Designing a minibinder against 2-hydroxy-3-oxopropionate reductase

Our target is the enzyme 2-hydroxy-3-oxopropionate reductase from Actinomycetes, and our binder is a helical protein of 94 residues.

Target sequence: MATMRIAVLGTGAMGAGMAQSLLRDGFDVTVWNRTPERAEPLTDDGAVVALDPVAAVADADVVMAMLFDTESTVSVMETVLPHLGDGAVFVQCATVGVEGAAQTASLAATHGVAFLDCPVLGTKAPAEQGKLVMLASGDPALRDRVQPAFDAVGSKTLWVGEEPGAGSRLKLACNAWIASIAAATAQSMALAKGLGVDQRQVLEALDGSAANSAYLQMKGAAIIEDSYAPQFSVDGVRKDTGLIRTALADAGVSTDLIDGVRAVFDSASSAGHGGDDMAAVYFGF

Starting binder: MTLAERLSELTKKQLQDVLDFFEDKKENVPEMPKSQVLEEWYEEFFYASLSGDEELMTAEQVNELFSALVVFAFSSPDKTVQDIIDAVEEALNA

The two are predicted to dock like this:
Amino acid sequence: MATMRIAVLGTGAMGAGMAQSLLRDGFDVTVWNRTPERAEPLTDDGAVVALDPVAAVADADVVMAMLFDTESTVSVMETVLPHLGDGAVFVQCATVGVEGAAQTASLAATHGVAFLDCPVLGTKAPAEQGKLVMLASGDPALRDRVQPAFDAVGSKTLWVGEEPGAGSRLKLACNAWIASIAAATAQSMALAKGLGVDQRQVLEALDGSAANSAYLQMKGAAIIEDSYAPQFSVDGVRKDTGLIRTALADAGVSTDLIDGVRAVFDSASSAGHGGDDMAAVYFGF
Amino acid sequence: MTLAERLSELTKKQLQDVLDFFEDKKENVPEMPKSQVLEEWYEEFFYASLSGDEELMTAEQVNELFSALVVFAFSSPDKTVQDIIDAVEEALNA
């Protein structure tokens, strides 16, 4: 029985969850993180922890990168791409935006490395459960080589397009919605408090209405409980809203809404909530 | 809608899945969980609903159930996971 060898580069909440899902499905998984303490607990799940990223990728059939931003991703790619085997596929999963998707694809092409752009929908719990939605784009000839890994980390794979970058563009459109409804929820809670209305009644009044959403209910509840353990951090959203703003401007779409959203996330981060869940955008109001 | 009313809209298979889930979680989290834990549990059901399995709750059903669960959890400080289980069992036996 041939076992696919997978390297996971970046073991923050998402990358660690993805590695756990791969290990549960029986893959040989090597992990690397710039901060080794974030990778070490994965030994309990059966991962091999590499001390440097070149060692992590040396024997990999598939490399899945879930790093924080474009700069980190490019830096690690420059280091590891010369050392990938001829049959390896590099899968870029981080949210790097339109320009970052083009830059990472070009870098892989320069080194002759097979490349897929594949950001994901879902946060920590879906990653741990193998229930992400994979937003893949790139050469269709690579699909069979990566699909077993994608099936381990996700419940669904959308092949968004044959050019790498289509997945990243879709991801930004989805995250624009997500950031906006989190900010809107926090505004409603802040307004209720300022008017002397019980915030619990906002959730109750909207339950069962067409304007309701599970996100409103969950993030509203977090605000009421003053509980901000991160699923998607304020600073993560700040990074993504920057990428979204650039994409809107380049596409000729108004930036007015995203500018307001970003401003309240910036305020929450300045107030010390950058590492807290995005519901802590509440502190930006 | 109340939690009881939302549960009454589910099939027996869907109710049994909800029951099995909360029975399993009660072993480690018998008190009513904080919102972050409820959100994590919500995401397990929601992303499972995207598989296309017709025996599972749809995304809409998951959203409606967990919306009602949030309201239920805040209705009294004394609510526990057992209260959720009791409500599901009542719906199964209706």
């Amino acid at each position: 029985m041939a076992t696919m060898r997978i390297a996971v580069l970046g073991t923050g909440a998402m990358g660690a969850g993805m590695a756990q899902s791969l290990l549960r499905d029986g893959f040989d998984v090597t992990v690397w993180n710039r901060t080794p303490e974030r990778a070490e607990p994965l030994t309990d799940d059966g991962a091999v922890v590499a001390l440097d990223p070149v060692a992590a990728v040396a024997d990999a059939d598939v490399v899945m990168a879930m790093l924080f931003d474009t700069e980190s991703t490019v830096s690690v790619m420059e280091t590891v791409l010369p050392h990938l085997g001829d049959g390896a596929v590099f899968v870029q999963c981080a949210t790097v935006g339109v320009e970052g998707a083009a830059q990472t694809a070009s870098l892989a092409a320069t080194h002759g490395v097979a490349f897929l752009d594949c950001p994901v929908l879902g946060t920590k719990a879906p990653a741990e459960q193998g229930k992400l939605v994979m937003l893949a784009s790139g050469d269709p000839a690579l699909r069979d080589r990566v699909q077993p890994a994608f099936d381990a980390v996700g419940s669904k794979t959308l092949w968004v397009g044959e050019e790498p970058g289509a997945g990243s563009r879709l991801k930004l459109a989805c995250n624009a919605w997500i950031a906006s409804i989190a900010a809107a929820t926090a505004q409603s809670m802040a307004l209720a408090k300022g008017l002397g209305v019980d915030q619990r009644q906002v959730l109750e009044a909207l339950d069962g209405s067409a304007a309701n959403s599970a996100y409103l209910q969950m993030k509203g509840a977090a605000i009421i409980e003053d509980s901000y353990a991160p699923q998607f951090s304020v600073d993560g959203v700040r990074k993504d809203t920057g990428l979204i703003r650039t994409a809107l401007a380049d596409a000729g779409v108004s930036t007015d809404l995203i500018d307001g959203v970003r401003a309240v996330f910036d305020s929450a981060s300045s107030a010390g909530h950058g590492g807290d869940d995005m519901a802590a955008v509440y502190f930006g109001f | 809608m109340t939690l009881a009313e939302r549960l009454s809209e589910l099939t027996k298979k869907q109710l049994q899945d909800v029951l099995d889930f909360f029975e399993d979680k009660k072993e480690n989290v018998p008190e009513m969980p904080k919102s972050q834990v409820l959100e994590e549990w919500y995401e397990e059901f929601f992303y499972a609903s995207l598989s296309g399995d017709e025996e599972l709750m749809t995304a809409e059903q998951v959203n409606e159930l967990f919306s009602a669960l949030v309201v239920f959890a805040f209705s009294s400080p004394d609510k526990t996971v057992q209260d959720i289980i009791d409500a599901v069992e009542e719906a199964l036996n209706a």

The site centers on a target helix bearing A214, M218, K219, A221, I224 and E225. It is flanked by a largely nonpolar patch around L121, P126 and V133, and by the polar loop residues D207 and N212. The binder meets this surface with its third and fourth helices. All structures and binding outcomes here are computational estimates, and none has been measured.

1. What happens when Y47D puts an aspartate in the binder's third helix? The mutant ranks far lower than the starting design, our running best. The tyrosine lies against target L121, G122, P126, K131 and V133 and hydrogen-bonds to the G122 backbone. With aspartate, no reliable complex is predicted, probably because a short, charged side chain cannot cover this patch.

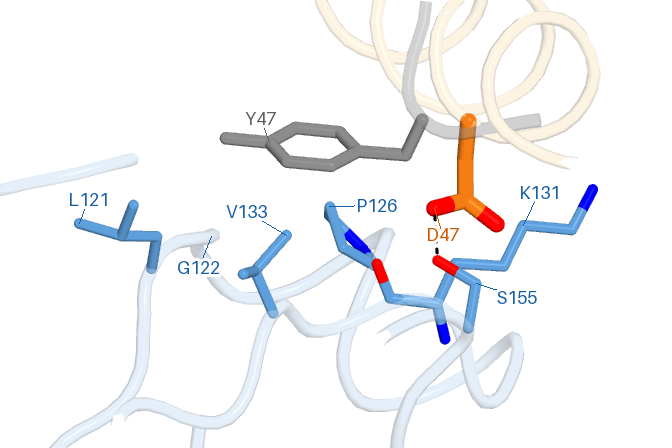
Binder Y47D, with the old side chain gray, the new one orange, and target L121, G122, P126, K131, V133 and S155 blue. Here and below, any dashes link polar atoms that lie close in one sampled model; the text follows the consensus of the predictions, so the two can differ.

2. How about shrinking two third-helix residues with L38V and Y42A? This mutant scores far below the running best. Binder Y42 rests on target A214 and M218, while L38 only grazes M218, and the trimmed binder cannot be placed with confidence. Lost nonpolar contact is a plausible cause, but we cannot separate the two mutations.

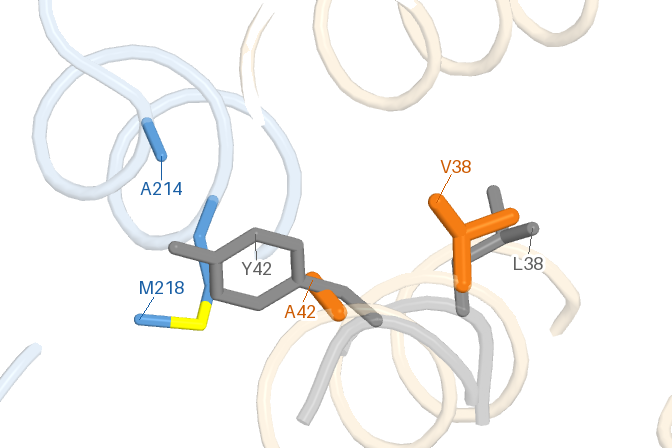
Binder Y42A and L38V beside target A214 and M218.

3. What does L50M do, farther along that helix? It ranks about level with the running best and is not kept. Leucine just brushes target V133, whereas methionine settles against V133 and K156, so added contact need not bring a predicted gain.

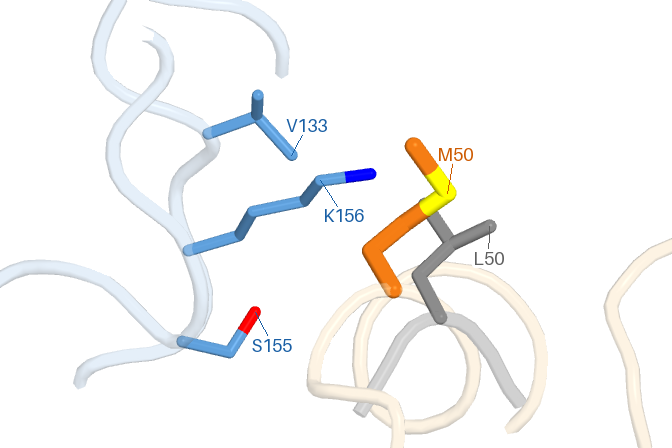
Binder L50M near target V133, S155 and K156.

4. Suppose we pair E39Q in the third helix with F74M in the fourth? Predicted binding hardly changes, and the running best stands. Glutamine still touches target M218 but trades the salt bridge with K219 for a hydrogen bond. Binder residue 74 shifts from target R200, A221 and E225 to I224 and E225, and binder S67 loses its hydrogen bond to target D207.

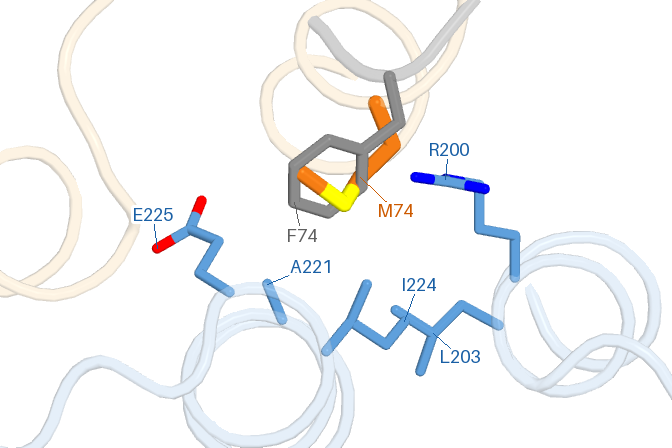
Binder F74M among target R200, L203, A221, I224 and E225.

5. What if Y47F removes only the tyrosine's hydroxyl? The mutant scores about the same, so tyrosine stays. Phenylalanine covers the same patch, losing the hydrogen bond to target G122 while its backbone gains one to target S155. Set beside the aspartate result, this suggests that the ring matters more than the hydroxyl.

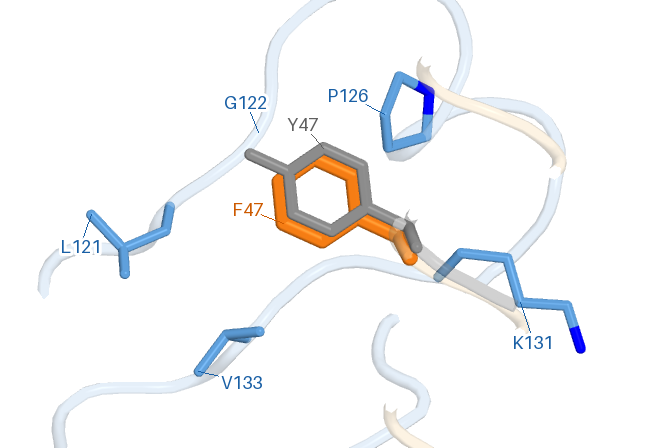
Binder Y47F with target L121, G122, P126, K131 and V133.

6. How do Q36T in the third helix and V70R in the fourth fare together? They are predicted to bind far worse. Binder Q36 hydrogen-bonds to target S227 and touches A229, and binder V70 leans on target Q217. The mutant has no dependable placement, so we cannot tell whether the shorter threonine, the bulky charged arginine or both are responsible.

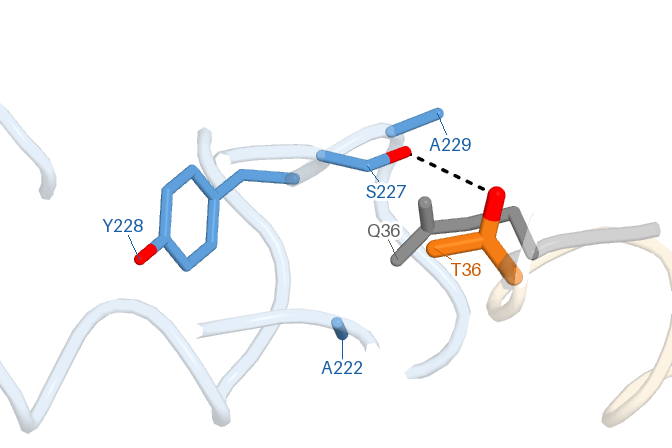
Binder Q36T near target A222, S227, Y228 and A229.

7. What comes of reversing a third-helix charge with E40R? The mutant ranks far higher and becomes the running best. Glutamate hydrogen-bonds to target Q231, yet arginine finds no lasting partner. Elsewhere, binder P33 and K34 gain contact with target E225, and binder V71 with target E204, while binder Q36, E43 and Y47 each give up an interaction. These shifts do not clearly explain so large a gain.

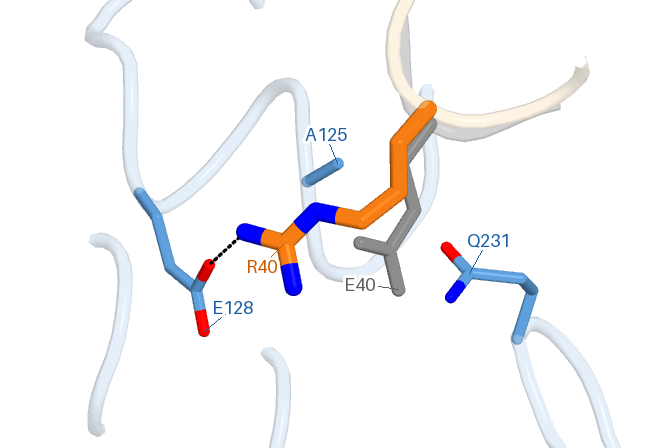
Binder E40R near target A125, E128 and Q231.

8. Where does S67N, in the fourth helix, leave us? It is expected to hurt, and serine stays. Serine hydrogen-bonds to target D207 and N212, whereas asparagine bonds to the A214 backbone instead; both touch Q217. The small hydroxyl seems to fit this polar loop better than the longer amide.

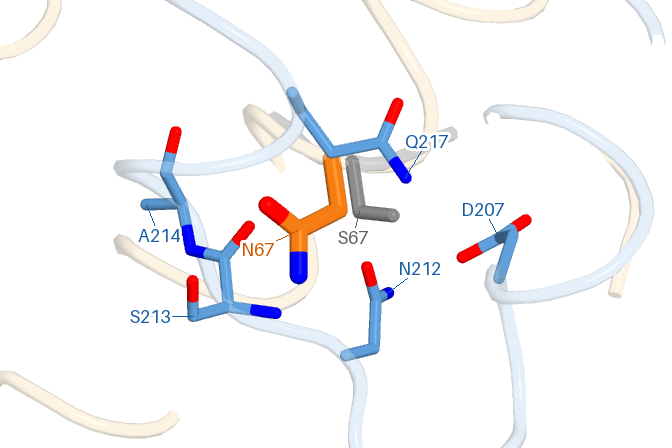
Binder S67N with target D207, N212, S213, A214 and Q217.

9. What about L38F in the third helix with F66I in the fourth? This mutant scores above the running best, and both mutations carry forward. Binder residue 38 still only skims target M218, but isoleucine at 66 reaches target A214 as well as the M218 that phenylalanine touches. Binder E43 also regains a hydrogen bond to target T123. This comparison alone cannot divide the credit.

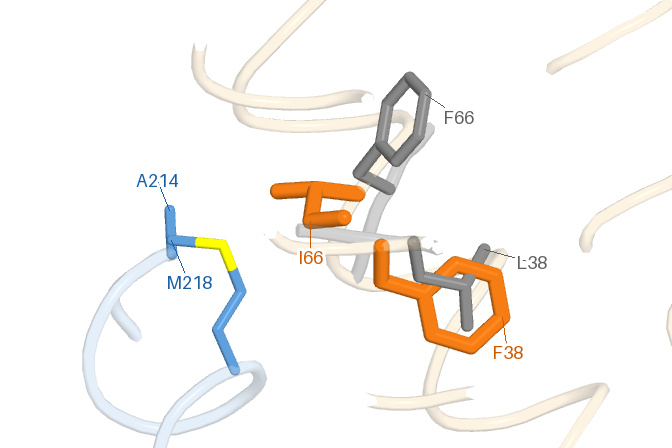
Binder F66I and L38F beside target A214 and M218.

10. What if we combine E39N with the reversal I66F? The pair ranks far lower. Asparagine loses the salt bridge to target K219 and scarcely reaches M218 and Q231, while phenylalanine keeps target M218 but gives up A214. Either loss could contribute.

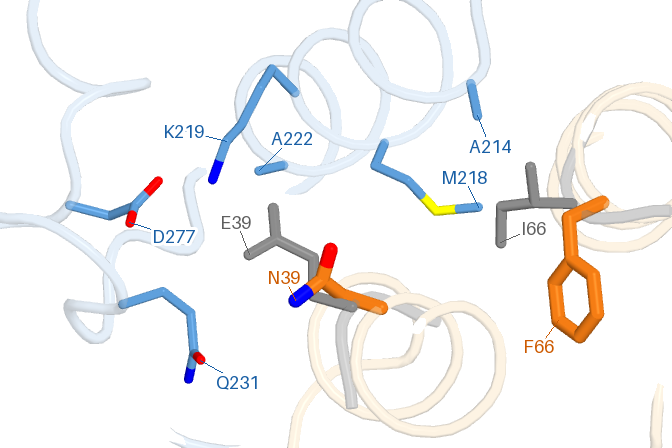
Binder E39N and I66F with target A214, M218, K219, A222, Q231 and D277.

11. And E39N alone? It is predicted to bind worse than the running best, though the drop is smaller than the pair's. Contact with target M218 survives, but the K219 salt bridge goes, as does a potential repulsion from target D277. Since glutamine reaches K219 and is tolerated in mutant 4, length may matter more here than charge.

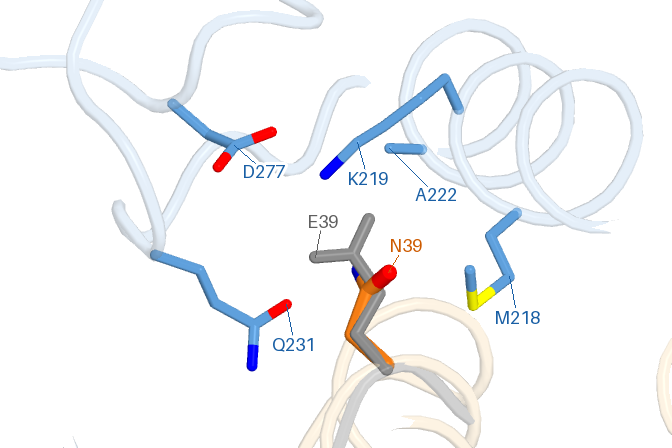
Binder E39N near target M218, K219, A222, Q231 and D277.

12. How does I66F behave alongside F74M? The mutant scores far below the running best. Before the change, binder I66 meets target A214 and M218, and binder F74 covers target A221, I224 and E225. Afterward, the complex is too uncertain for us to read new contacts.

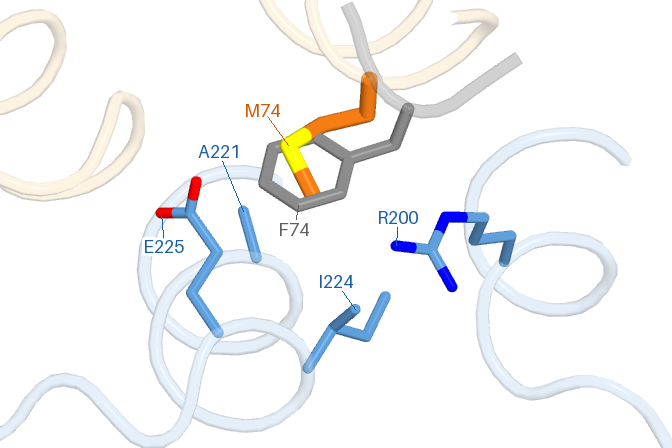
Binder F74M, from the paired mutant, with target R200, A221, I224 and E225.

13. What, then, does F74M do by itself? Its ranking is essentially unchanged, and it is not adopted here. Methionine covers target A221, I224 and E225 just as phenylalanine does, and binder F38 gains contact with A221. An aromatic ring appears optional at binder position 74.

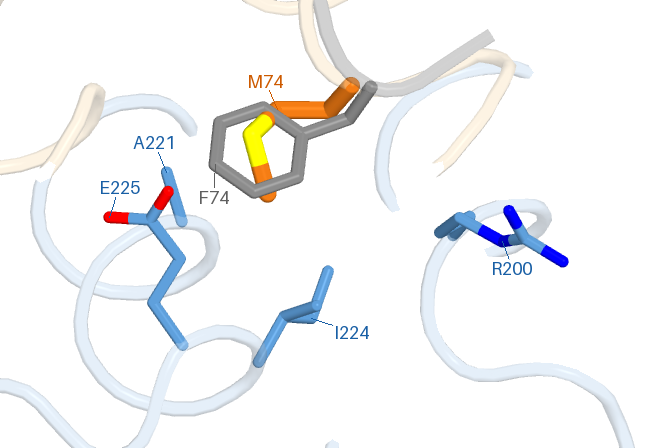
Binder F74M beside target R200, A221, I224 and E225.

14. And I66F by itself? It is expected to hurt greatly. Phenylalanine again retains target M218 without A214, and binder Y47 loses its contact with target L121 and its hydrogen bond to G122. This isolates position 66 and points to isoleucine as the likely source of the gain in mutant 9.

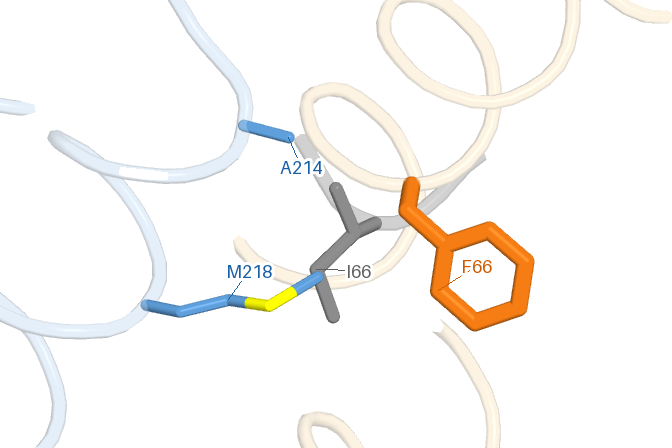
Binder I66F beside target A214 and M218.

15. What happens when R40E restores the original glutamate, together with F74M? The mutant ranks higher and becomes the running best. Either residue at binder position 40 only grazes target Q231, methionine keeps phenylalanine's partners, and binder F38 again gains target A221. Since F74M alone is neutral, the gain seems to need R40E, alone or in combination. The contacts do not explain why the opposite swap is favored in mutant 7.

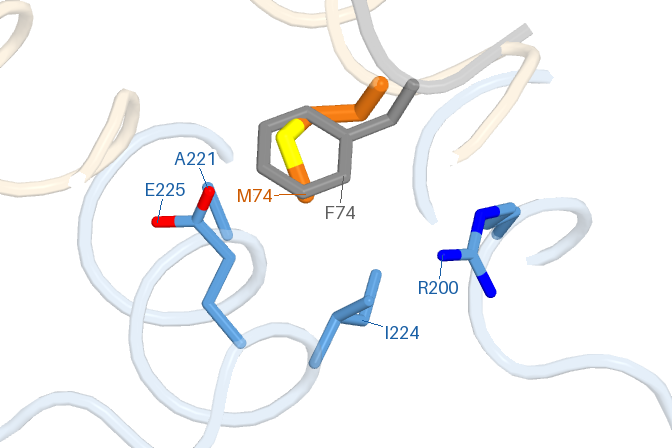
Binder F74M with target R200, A221, I224 and E225.

16. How does a flexible, unbranched side chain fare in I66M? Predicted binding is far worse, so isoleucine stays. Methionine still touches target A214 and M218, while binder Y47 loses contact with target K131. Reaching A214 is therefore not enough, and isoleucine's compact, branched shape may be what sets it apart from both methionine and phenylalanine.

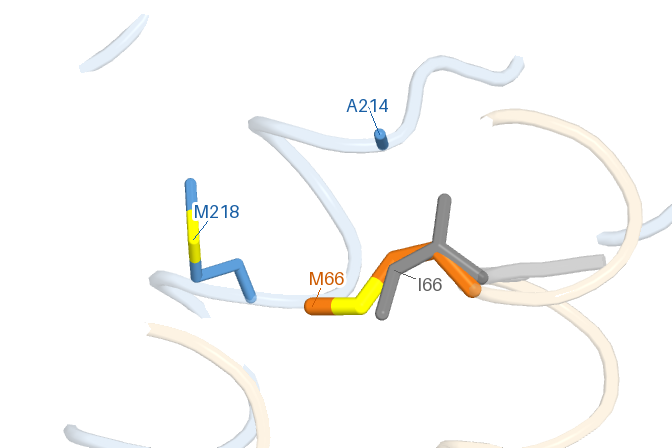
Binder I66M beside target A214 and M218.

The best design overall is mutant 15, which carries L38F, F66I and F74M, with position 40 back at glutamate. It ranks far higher than the start, and its interface is confidently predicted.

Final binder: MTLAERLSELTKKQLQDVLDFFEDKKENVPEMPKSQVFEEWYEEFFYASLSGDEELMTAEQVNELISALVVFAMSSPDKTVQDIIDAVEEALNA

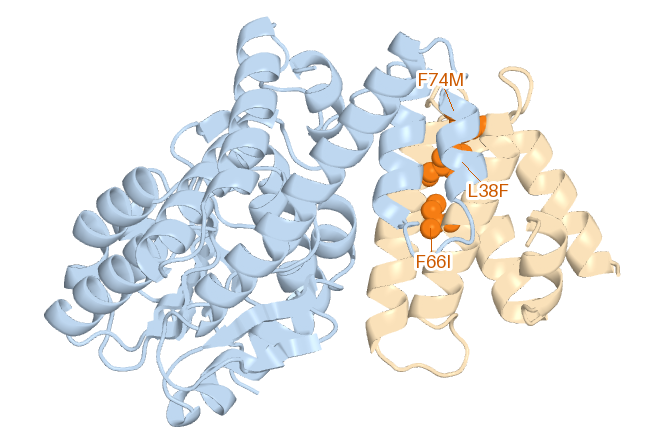
The final complex, with the target pale blue, the binder pale orange, and side chains that differ from the start as orange spheres.

So what does this target want from a binder? The predictions favor nonpolar cover over target A214 and M218, supplied by binder Y42 and an isoleucine at 66. They also favor an aromatic ring at binder 47, tyrosine or phenylalanine, over the patch around target P126 and V133. Around these, they prefer glutamate or possibly glutamine at binder 39, long enough to reach target K219, and serine at binder 67 facing target D207 and N212.

Binder position 74 accepts phenylalanine or methionine, the preferred charge at 40 seems to depend on the surrounding sequence, and F38 has no demonstrated benefit of its own. In the binder, the predictions argue against aspartate at 47, asparagine at 39 or 67, and phenylalanine or methionine at 66. They also disfavor L38V with Y42A and Q36T with V70R, though those mutations are judged only as pairs.